Client: The target is shikimate kinase from Clostridia, possibly just one domain of it: MTVTLIGMPGVGKSCMGKVLARRMKLKLIDGDKLIEQNTGRELHEIISTDGLDAFKKIEEDTLLSISGDGLVISPGGSAVYYEAAMEHFKSLGPVVYLYASPEVLTERLGDFSKRGIVLADGMTLTDLYLERAPLYEKYADIIIDCNGEEYQKYQNRLVTSLFAYKKYKAR

My starting minibinder is: MSEEEEDREMFEEILDFARENGILLLFNPEKEQFIAAAVPKDMTEEDYRRYVKEKVAAYLASLQ

Structure prediction before any mutation:
Amino acid sequence: MTVTLIGMPGVGKSCMGKVLARRMKLKLIDGDKLIEQNTGRELHEIISTDGLDAFKKIEEDTLLSISGDGLVISPGGSAVYYEAAMEHFKSLGPVVYLYASPEVLTERLGDFSKRGIVLADGMTLTDLYLERAPLYEKYADIIIDCNGEEYQKYQNRLVTSLFAYKKYKAR
Amino acid sequence: MSEEEEDREMFEEILDFARENGILLLFNPEKEQFIAAAVPKDMTEEDYRRYVKEKVAAYLASLQ
């Protein structure tokens, strides 16, 4: 089984990806690291030197190149904007949306989220959420409620949902 | 065993596992989408189902 994780900054997607890969003996593929490995360049360097349009093409091509069984795919935050990449991930296995409300996400990110980290000028985390949430919901095969305070409960929800998904698809 | 009996046994296993872990597992058949959430202590399953339906917009999940 290959699994793709999507969700907002602050939901714990990176940590969940590592845990899932370890527990299910899957290989973690970090989309941003894969871009850096394939190009030999850091993401900010690609954007500053080649421009955003070139970066988007490199990102989409890199995501489309990911294939095989036994993976946990953790693409970058922009992946949901690439319809072809998202449909590709859905063909490999379930796409899992790790959901938390903007209020919970803001608390988890703390004060540094207000310093404009990876956000456009004047854009709040809530603005980004409103833009992306319809895309997360569109592509998700599984939605996991991550609003509670206990991380172990999110892992259990994910494992239970993967079991249900696998049973459903095997029918 | 009939296909309906196999499906019933499958969903019974899923429901038992979810309940043992305090998980509300919902399924939207139109999107073939699972939603997994906590069962709040001070909320009935029916109130929580209503909340999830509102979150999934116009899609109605068959809650069993």

Where does it sit?

Consultant: The binder's second strand pairs with the target's backbone at Asp141, Ile143 and Asp145, while its first helix lies against the target helix bearing Thr160, Ala164, Lys167 and Tyr168. Residues with three-digit numbers always belong to the target. All structures and binding effects here are computed, not measured.

Client: What does F17V+A37G do?

Consultant: Phe17, in the first helix, rests on Thr160, and Ala37, in the second strand, on Asp145. The mutant comes out ahead in the prediction and becomes the baseline for further swaps. Val17 meets Phe163 instead, and Gly37 only grazes the target. Less bulk may ease the fit, though either swap could be responsible.

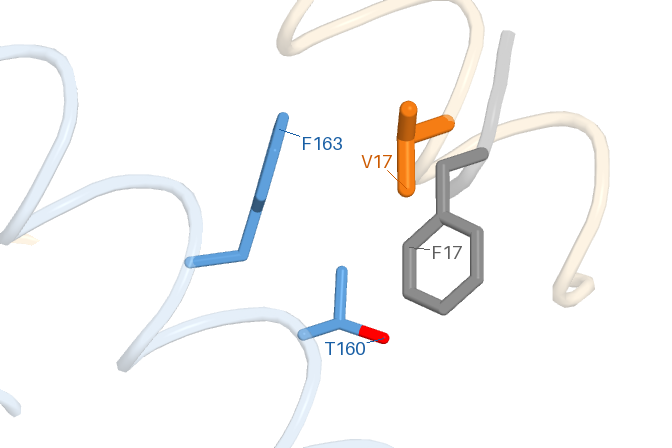
F17V is shown near Thr160 and Phe163, with the old side chain gray, the new one orange and target residues blue. Only one of the repeated predictions is pictured each time, with dashes for its possible hydrogen bonds; the text counts only contacts that most of the models share.

Client: And A18L?

Consultant: Ala18, in the first helix, just brushes Thr160. This mutant falls far behind, with no reliable bound arrangement. Leucine may be too large to fit without disturbing its neighbors.

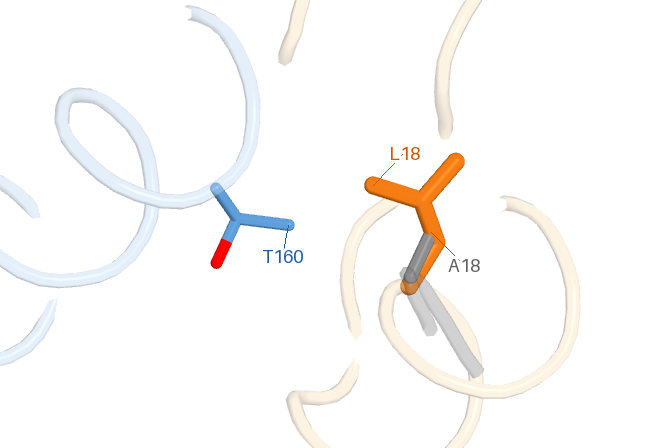
A18L is shown beside target Thr160.

Client: What about L63K?

Consultant: Leu63, in the second helix, has no lasting contact with the target. The prediction puts the mutant ahead, so the swap stays. Lys63 makes no lasting contact either, but binder Tyr59 now reaches Tyr168. Lysine may simply suit an exposed position better.

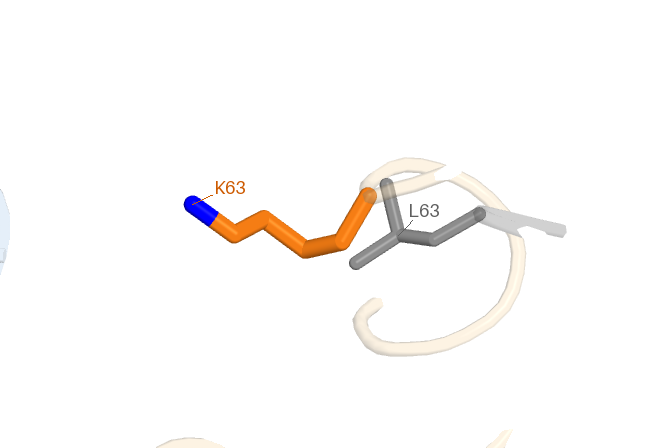
L63K is shown with the old binder laid onto the new pose and no target residue close enough to draw.

Client: How does E6L+M10L+E13K fare?

Consultant: Along the first helix, Glu6 forms a salt bridge with Arg171, Glu13 forms one with Lys167, and Met10 lies against Lys167, Tyr168 and Arg171. The mutant lands far behind. Both bridges vanish, Leu10 misses Tyr168, and nearby packing thins. Removing acids that face a positive patch probably hurts, though no swap is tested alone.

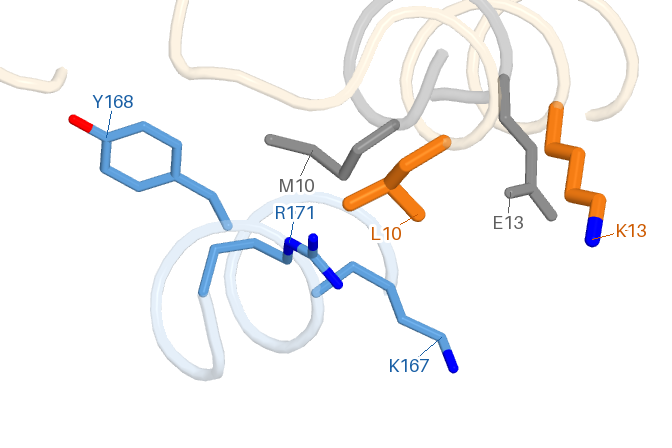
M10L and E13K are shown with target Lys167, Tyr168 and Arg171.

Client: And D7Y+Q33E+G37A?

Consultant: Asp7 pairs with Arg171. In the second strand, Gln33 hydrogen-bonds to the backbone of Glu137 and Ala140 and touches Ile143, while Gly37 grazes Asp145 and Arg157. This one comes out far behind, without a dependable pose. Glutamate cannot donate hydrogen bonds as glutamine does, and tyrosine lacks aspartate's charge; either could matter.

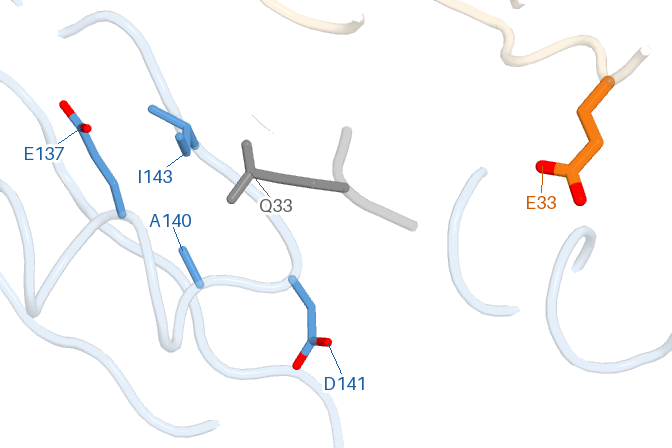
Q33E is laid onto the earlier design's pose near target Glu137, Ala140, Asp141 and Ile143.

Client: What happens with I23V+L25M+N28D?

Consultant: Ile23, in a loop, leans on Arg157 and Thr160. In the first strand, Leu25 skims Ser161 and Ala164, and Asn28 has no stable target contact. The mutant moves ahead and becomes the baseline. Val23 keeps both partners, Met25 settles against Thr160, Ser161 and Ala164, and Glu13 and Ala36 gain packing, although Tyr59 leaves Tyr168. A closer fit along the target helix is plausible, but I cannot credit one swap.

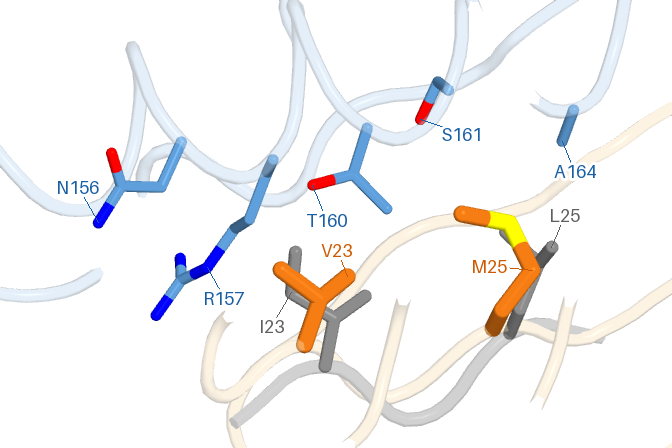
I23V and L25M are shown with target Arg157, Thr160, Ser161 and Ala164.

Client: What about F11V?

Consultant: Phe11, in the first helix, sits against Tyr168. The prediction places this mutant far behind. Val11 still touches Tyr168, but Met10 loses Lys167, and Glu13 and Val17 lose Phe163. The large ring probably holds the binder's helix in position.

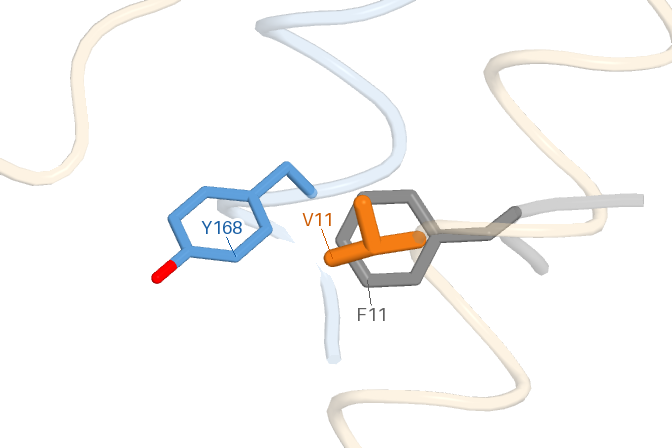
F11V is shown beside target Tyr168.

Client: And E12D+D16R+V56T?

Consultant: Glu12 and Asp16 in the first helix and Val56 in the second make no consistent target contact. The mutant comes out ahead, and all three swaps carry forward. The new residues also stay off the target, while Lys63 gains a salt bridge with Glu137. The effect seems indirect, and the contacts do not identify the swap behind it.

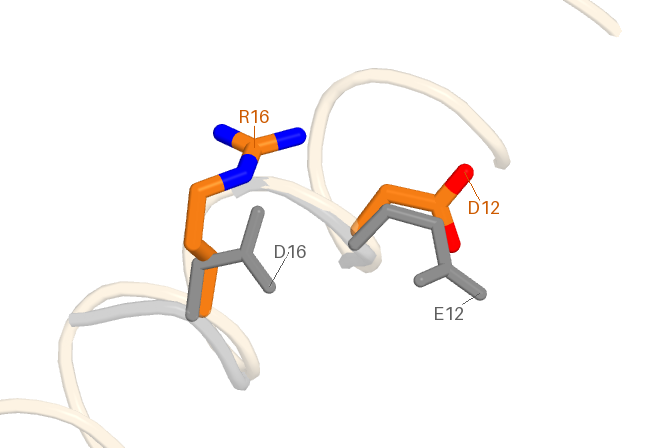
E12D and D16R are shown with no target residue close enough to draw.

Client: How about M10F+A18V?

Consultant: Met10 spans Lys167, Tyr168 and Arg171, and Ala18 hardly reaches Thr160. The pair trails the baseline by a wide margin. Phe10 keeps those partners and Val18 presses on Thr160, but Phe11 loses Tyr168, Glu13 loses Phe163 and Met25 loses Ala164. Extra bulk at either position may push neighbors away.

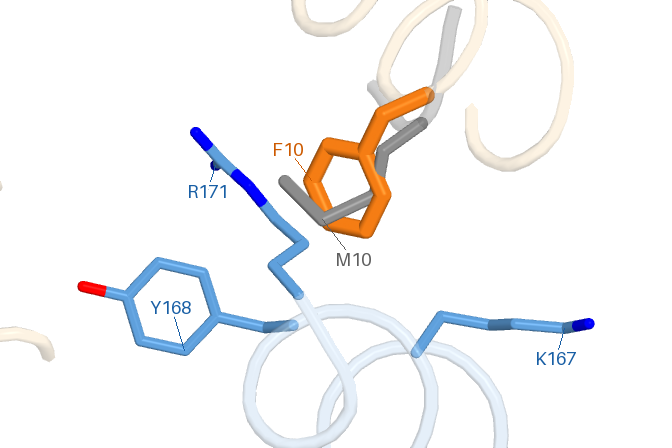
M10F is shown with target Lys167, Tyr168 and Arg171.

Client: What does A18G+A36R give?

Consultant: Ala18 lies lightly on Thr160, while Ala36 pairs its backbone with Ile143 and Asp145 and touches Arg157. The mutant drops far behind and has no convincing placement. Glycine may loosen the helix, and arginine may crowd the strand or repel Arg157.

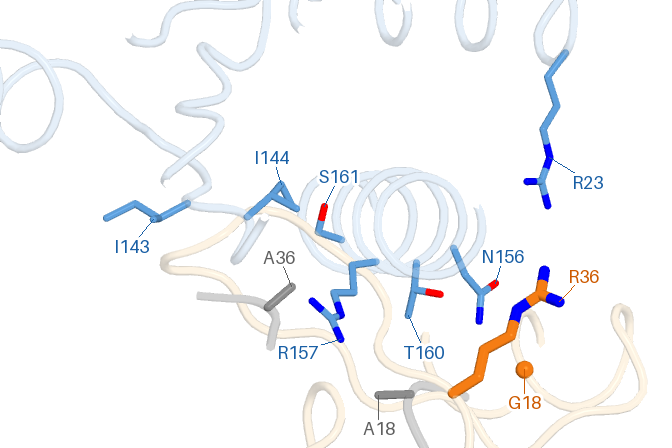
A36R and A18G are laid onto the earlier design's pose near target Ile143, Ile144, Arg157 and Thr160.

Client: And I14V+Q33Y+F34M?

Consultant: Ile14 contacts Ala164 and Lys167, and Gln33 bonds to the backbone of Glu137 and Ala140. Phe34 pairs with the target strand and nestles against Ala164, Tyr165 and Tyr168. The result is far behind in the prediction. Val14 and Met34 retain their partners, but Tyr33 loses the hydrogen bonds, Glu32 leaves Tyr168 and Met10 leaves Arg171. Lost bonds and smaller hydrophobic side chains could both contribute.

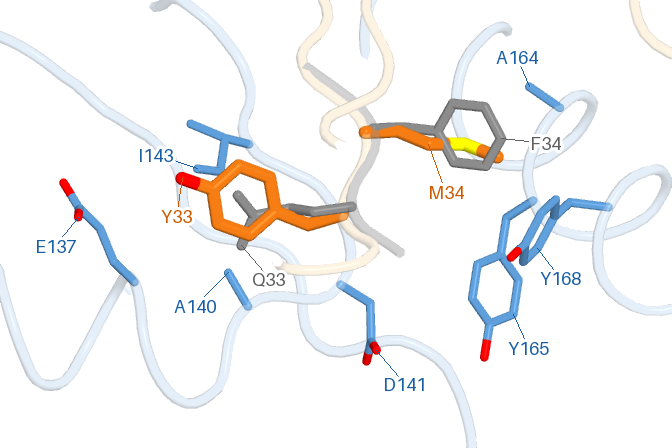
F34M and Q33Y are shown with target Glu137, Ala140, Ala164, Tyr165 and Tyr168.

Client: What about E32Q?

Consultant: Glu32, in the second strand, lies against Tyr168 and hydrogen-bonds to it. The mutant comes out about level, so the baseline stands. Gln32 does both jobs, suggesting that the charge is dispensable.

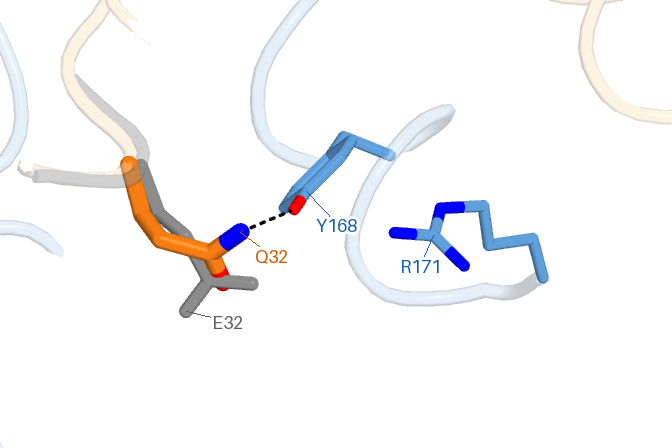
E32Q is shown with target Tyr168 and Arg171.

Client: And G22D+K31R+G37A?

Consultant: Loop residues Gly22 and Lys31 have no regular target partner, and Gly37 skims Asp145 and Arg157. The prediction is roughly a tie, and nothing carries forward. Asp22 and Arg31 remain unengaged, Ala37 meets Asp145, and Asp7 loses its bridge to Arg171. Small gains and losses may cancel.

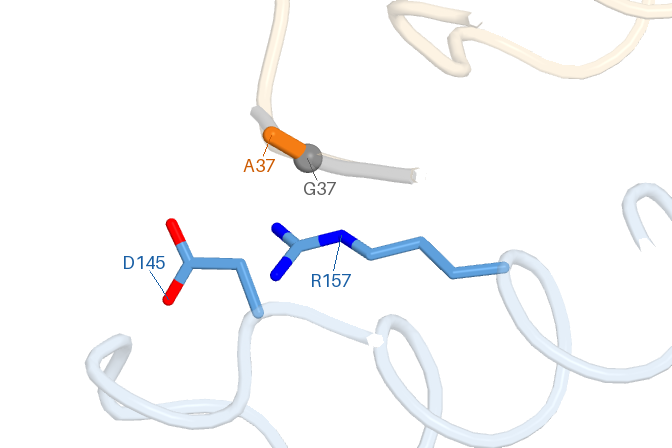
G37A is shown with target Asp145 and Arg157.

Client: What does M25L do?

Consultant: Met25 covers Thr160, Ser161 and Ala164. Restoring leucine leaves the mutant about even, and methionine stays. Leu25 contacts only Ser161, so methionine's extra reach apparently adds little by itself.

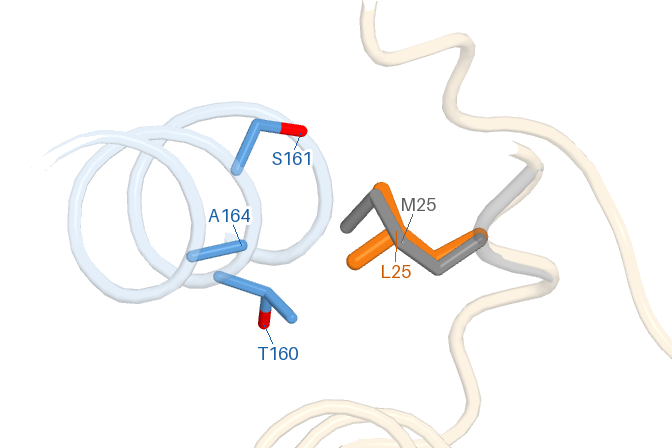
M25L is shown with target Thr160, Ser161 and Ala164.

Client: How about A36K?

Consultant: Ala36 pairs with Ile143 and Asp145 and rests on Arg157. This mutant ends up far behind, with no trustworthy pose. Like arginine, lysine is long and positive, which probably suits neither the space nor the nearby Arg157.

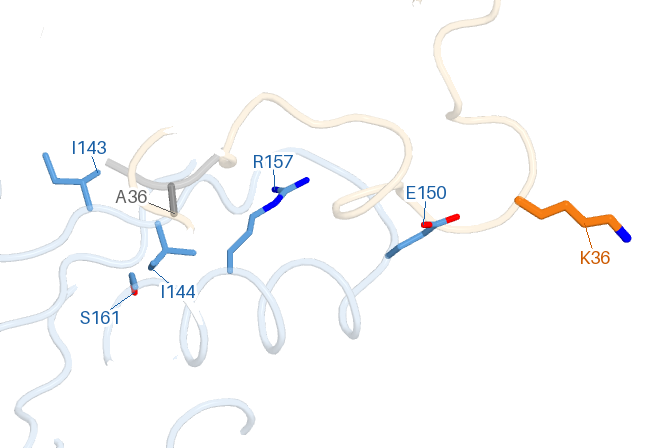
A36K is laid onto the earlier design's pose near target Ile143, Ile144, Arg157 and Ser161.

Client: And E13D+A18L+E32L?

Consultant: Glu13 bridges to Lys167 and touches Phe163, Ala18 brushes Thr160, and Glu32 bonds to Tyr168. The prediction leaves this mutant far behind. Asp13 keeps only the bridge, Leu18 reaches Ala164, and Leu32 loses Tyr168. Binder Asn21 gains contacts, but Met25, Phe27 and Phe34 each lose one on the target helix. The interface seems to shift, and A18L is a suspect because it also falls behind alone.

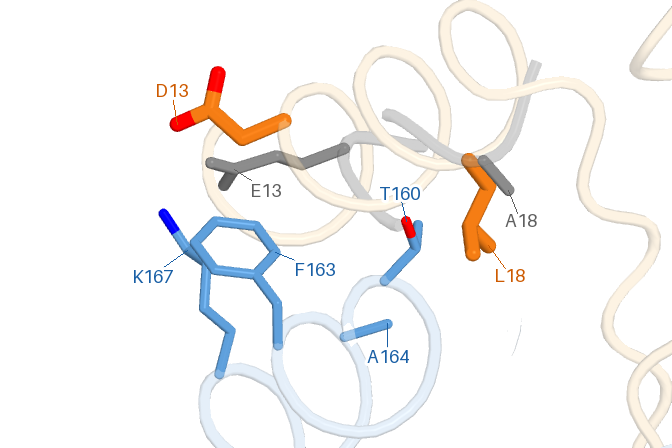
E13D and A18L are shown with target Thr160, Phe163, Ala164 and Lys167.

Client: What about V17A+G37A+K55Q?

Consultant: Val17 touches Phe163, Gly37 grazes Asp145 and Arg157, and Lys55, in the second helix, has no settled target contact. The mutant runs about level and is not adopted. Ala17 still meets Phe163, Ala37 meets Asp145, and Gln55 stays clear. Positions 17 and 37 appear to accept more than one small residue.

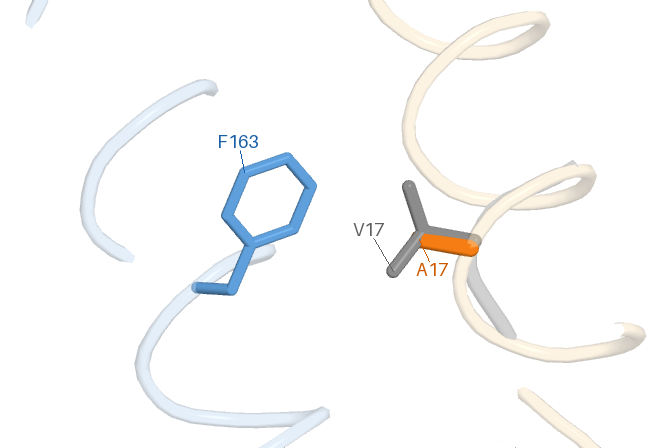
V17A is shown beside target Phe163.

Client: Which design is best overall?

Consultant: The one carrying F17V+A37G, L63K, I23V+L25M+N28D and E12D+D16R+V56T. It comes out far ahead of the start in the prediction, with a confidently modelled interface: MSEEEEDREMFDEILRVARENGVLMLFDPEKEQFIAGAVPKDMTEEDYRRYVKEKTAAYLASKQ

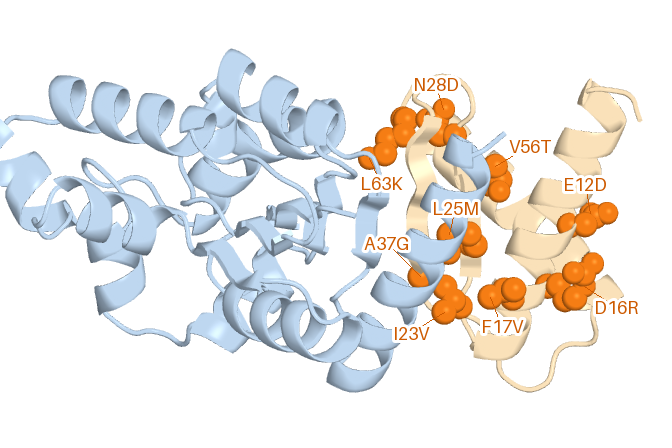
The final complex is shown with the target pale blue, the binder pale orange and side chains that differ from the start as orange spheres.

Client: So what does this target want from a binder?

Consultant: The predictions favor a strand that pairs with the target through binder positions 34 and 36, with a hydrogen-bond donor like Gln33, an aromatic like Phe34 and a small Ala36. Around target Tyr168 they favor hydrophobic Met10, Phe11 and Phe27, plus glutamate or glutamine at 32. Ile14, Val17, Val23 and methionine or leucine at 25 line the rest of that helix. Acids at 7 and 13 complement Arg171 and Lys167, and Lys63 complements Glu137.

They disfavor shrinking Phe11 to valine, adding bulk at 18 and placing a long positive side chain at 36. Removing the acids facing the target or the hydrogen bonds of Gln33 also looks risky, though that evidence comes only from combined swaps.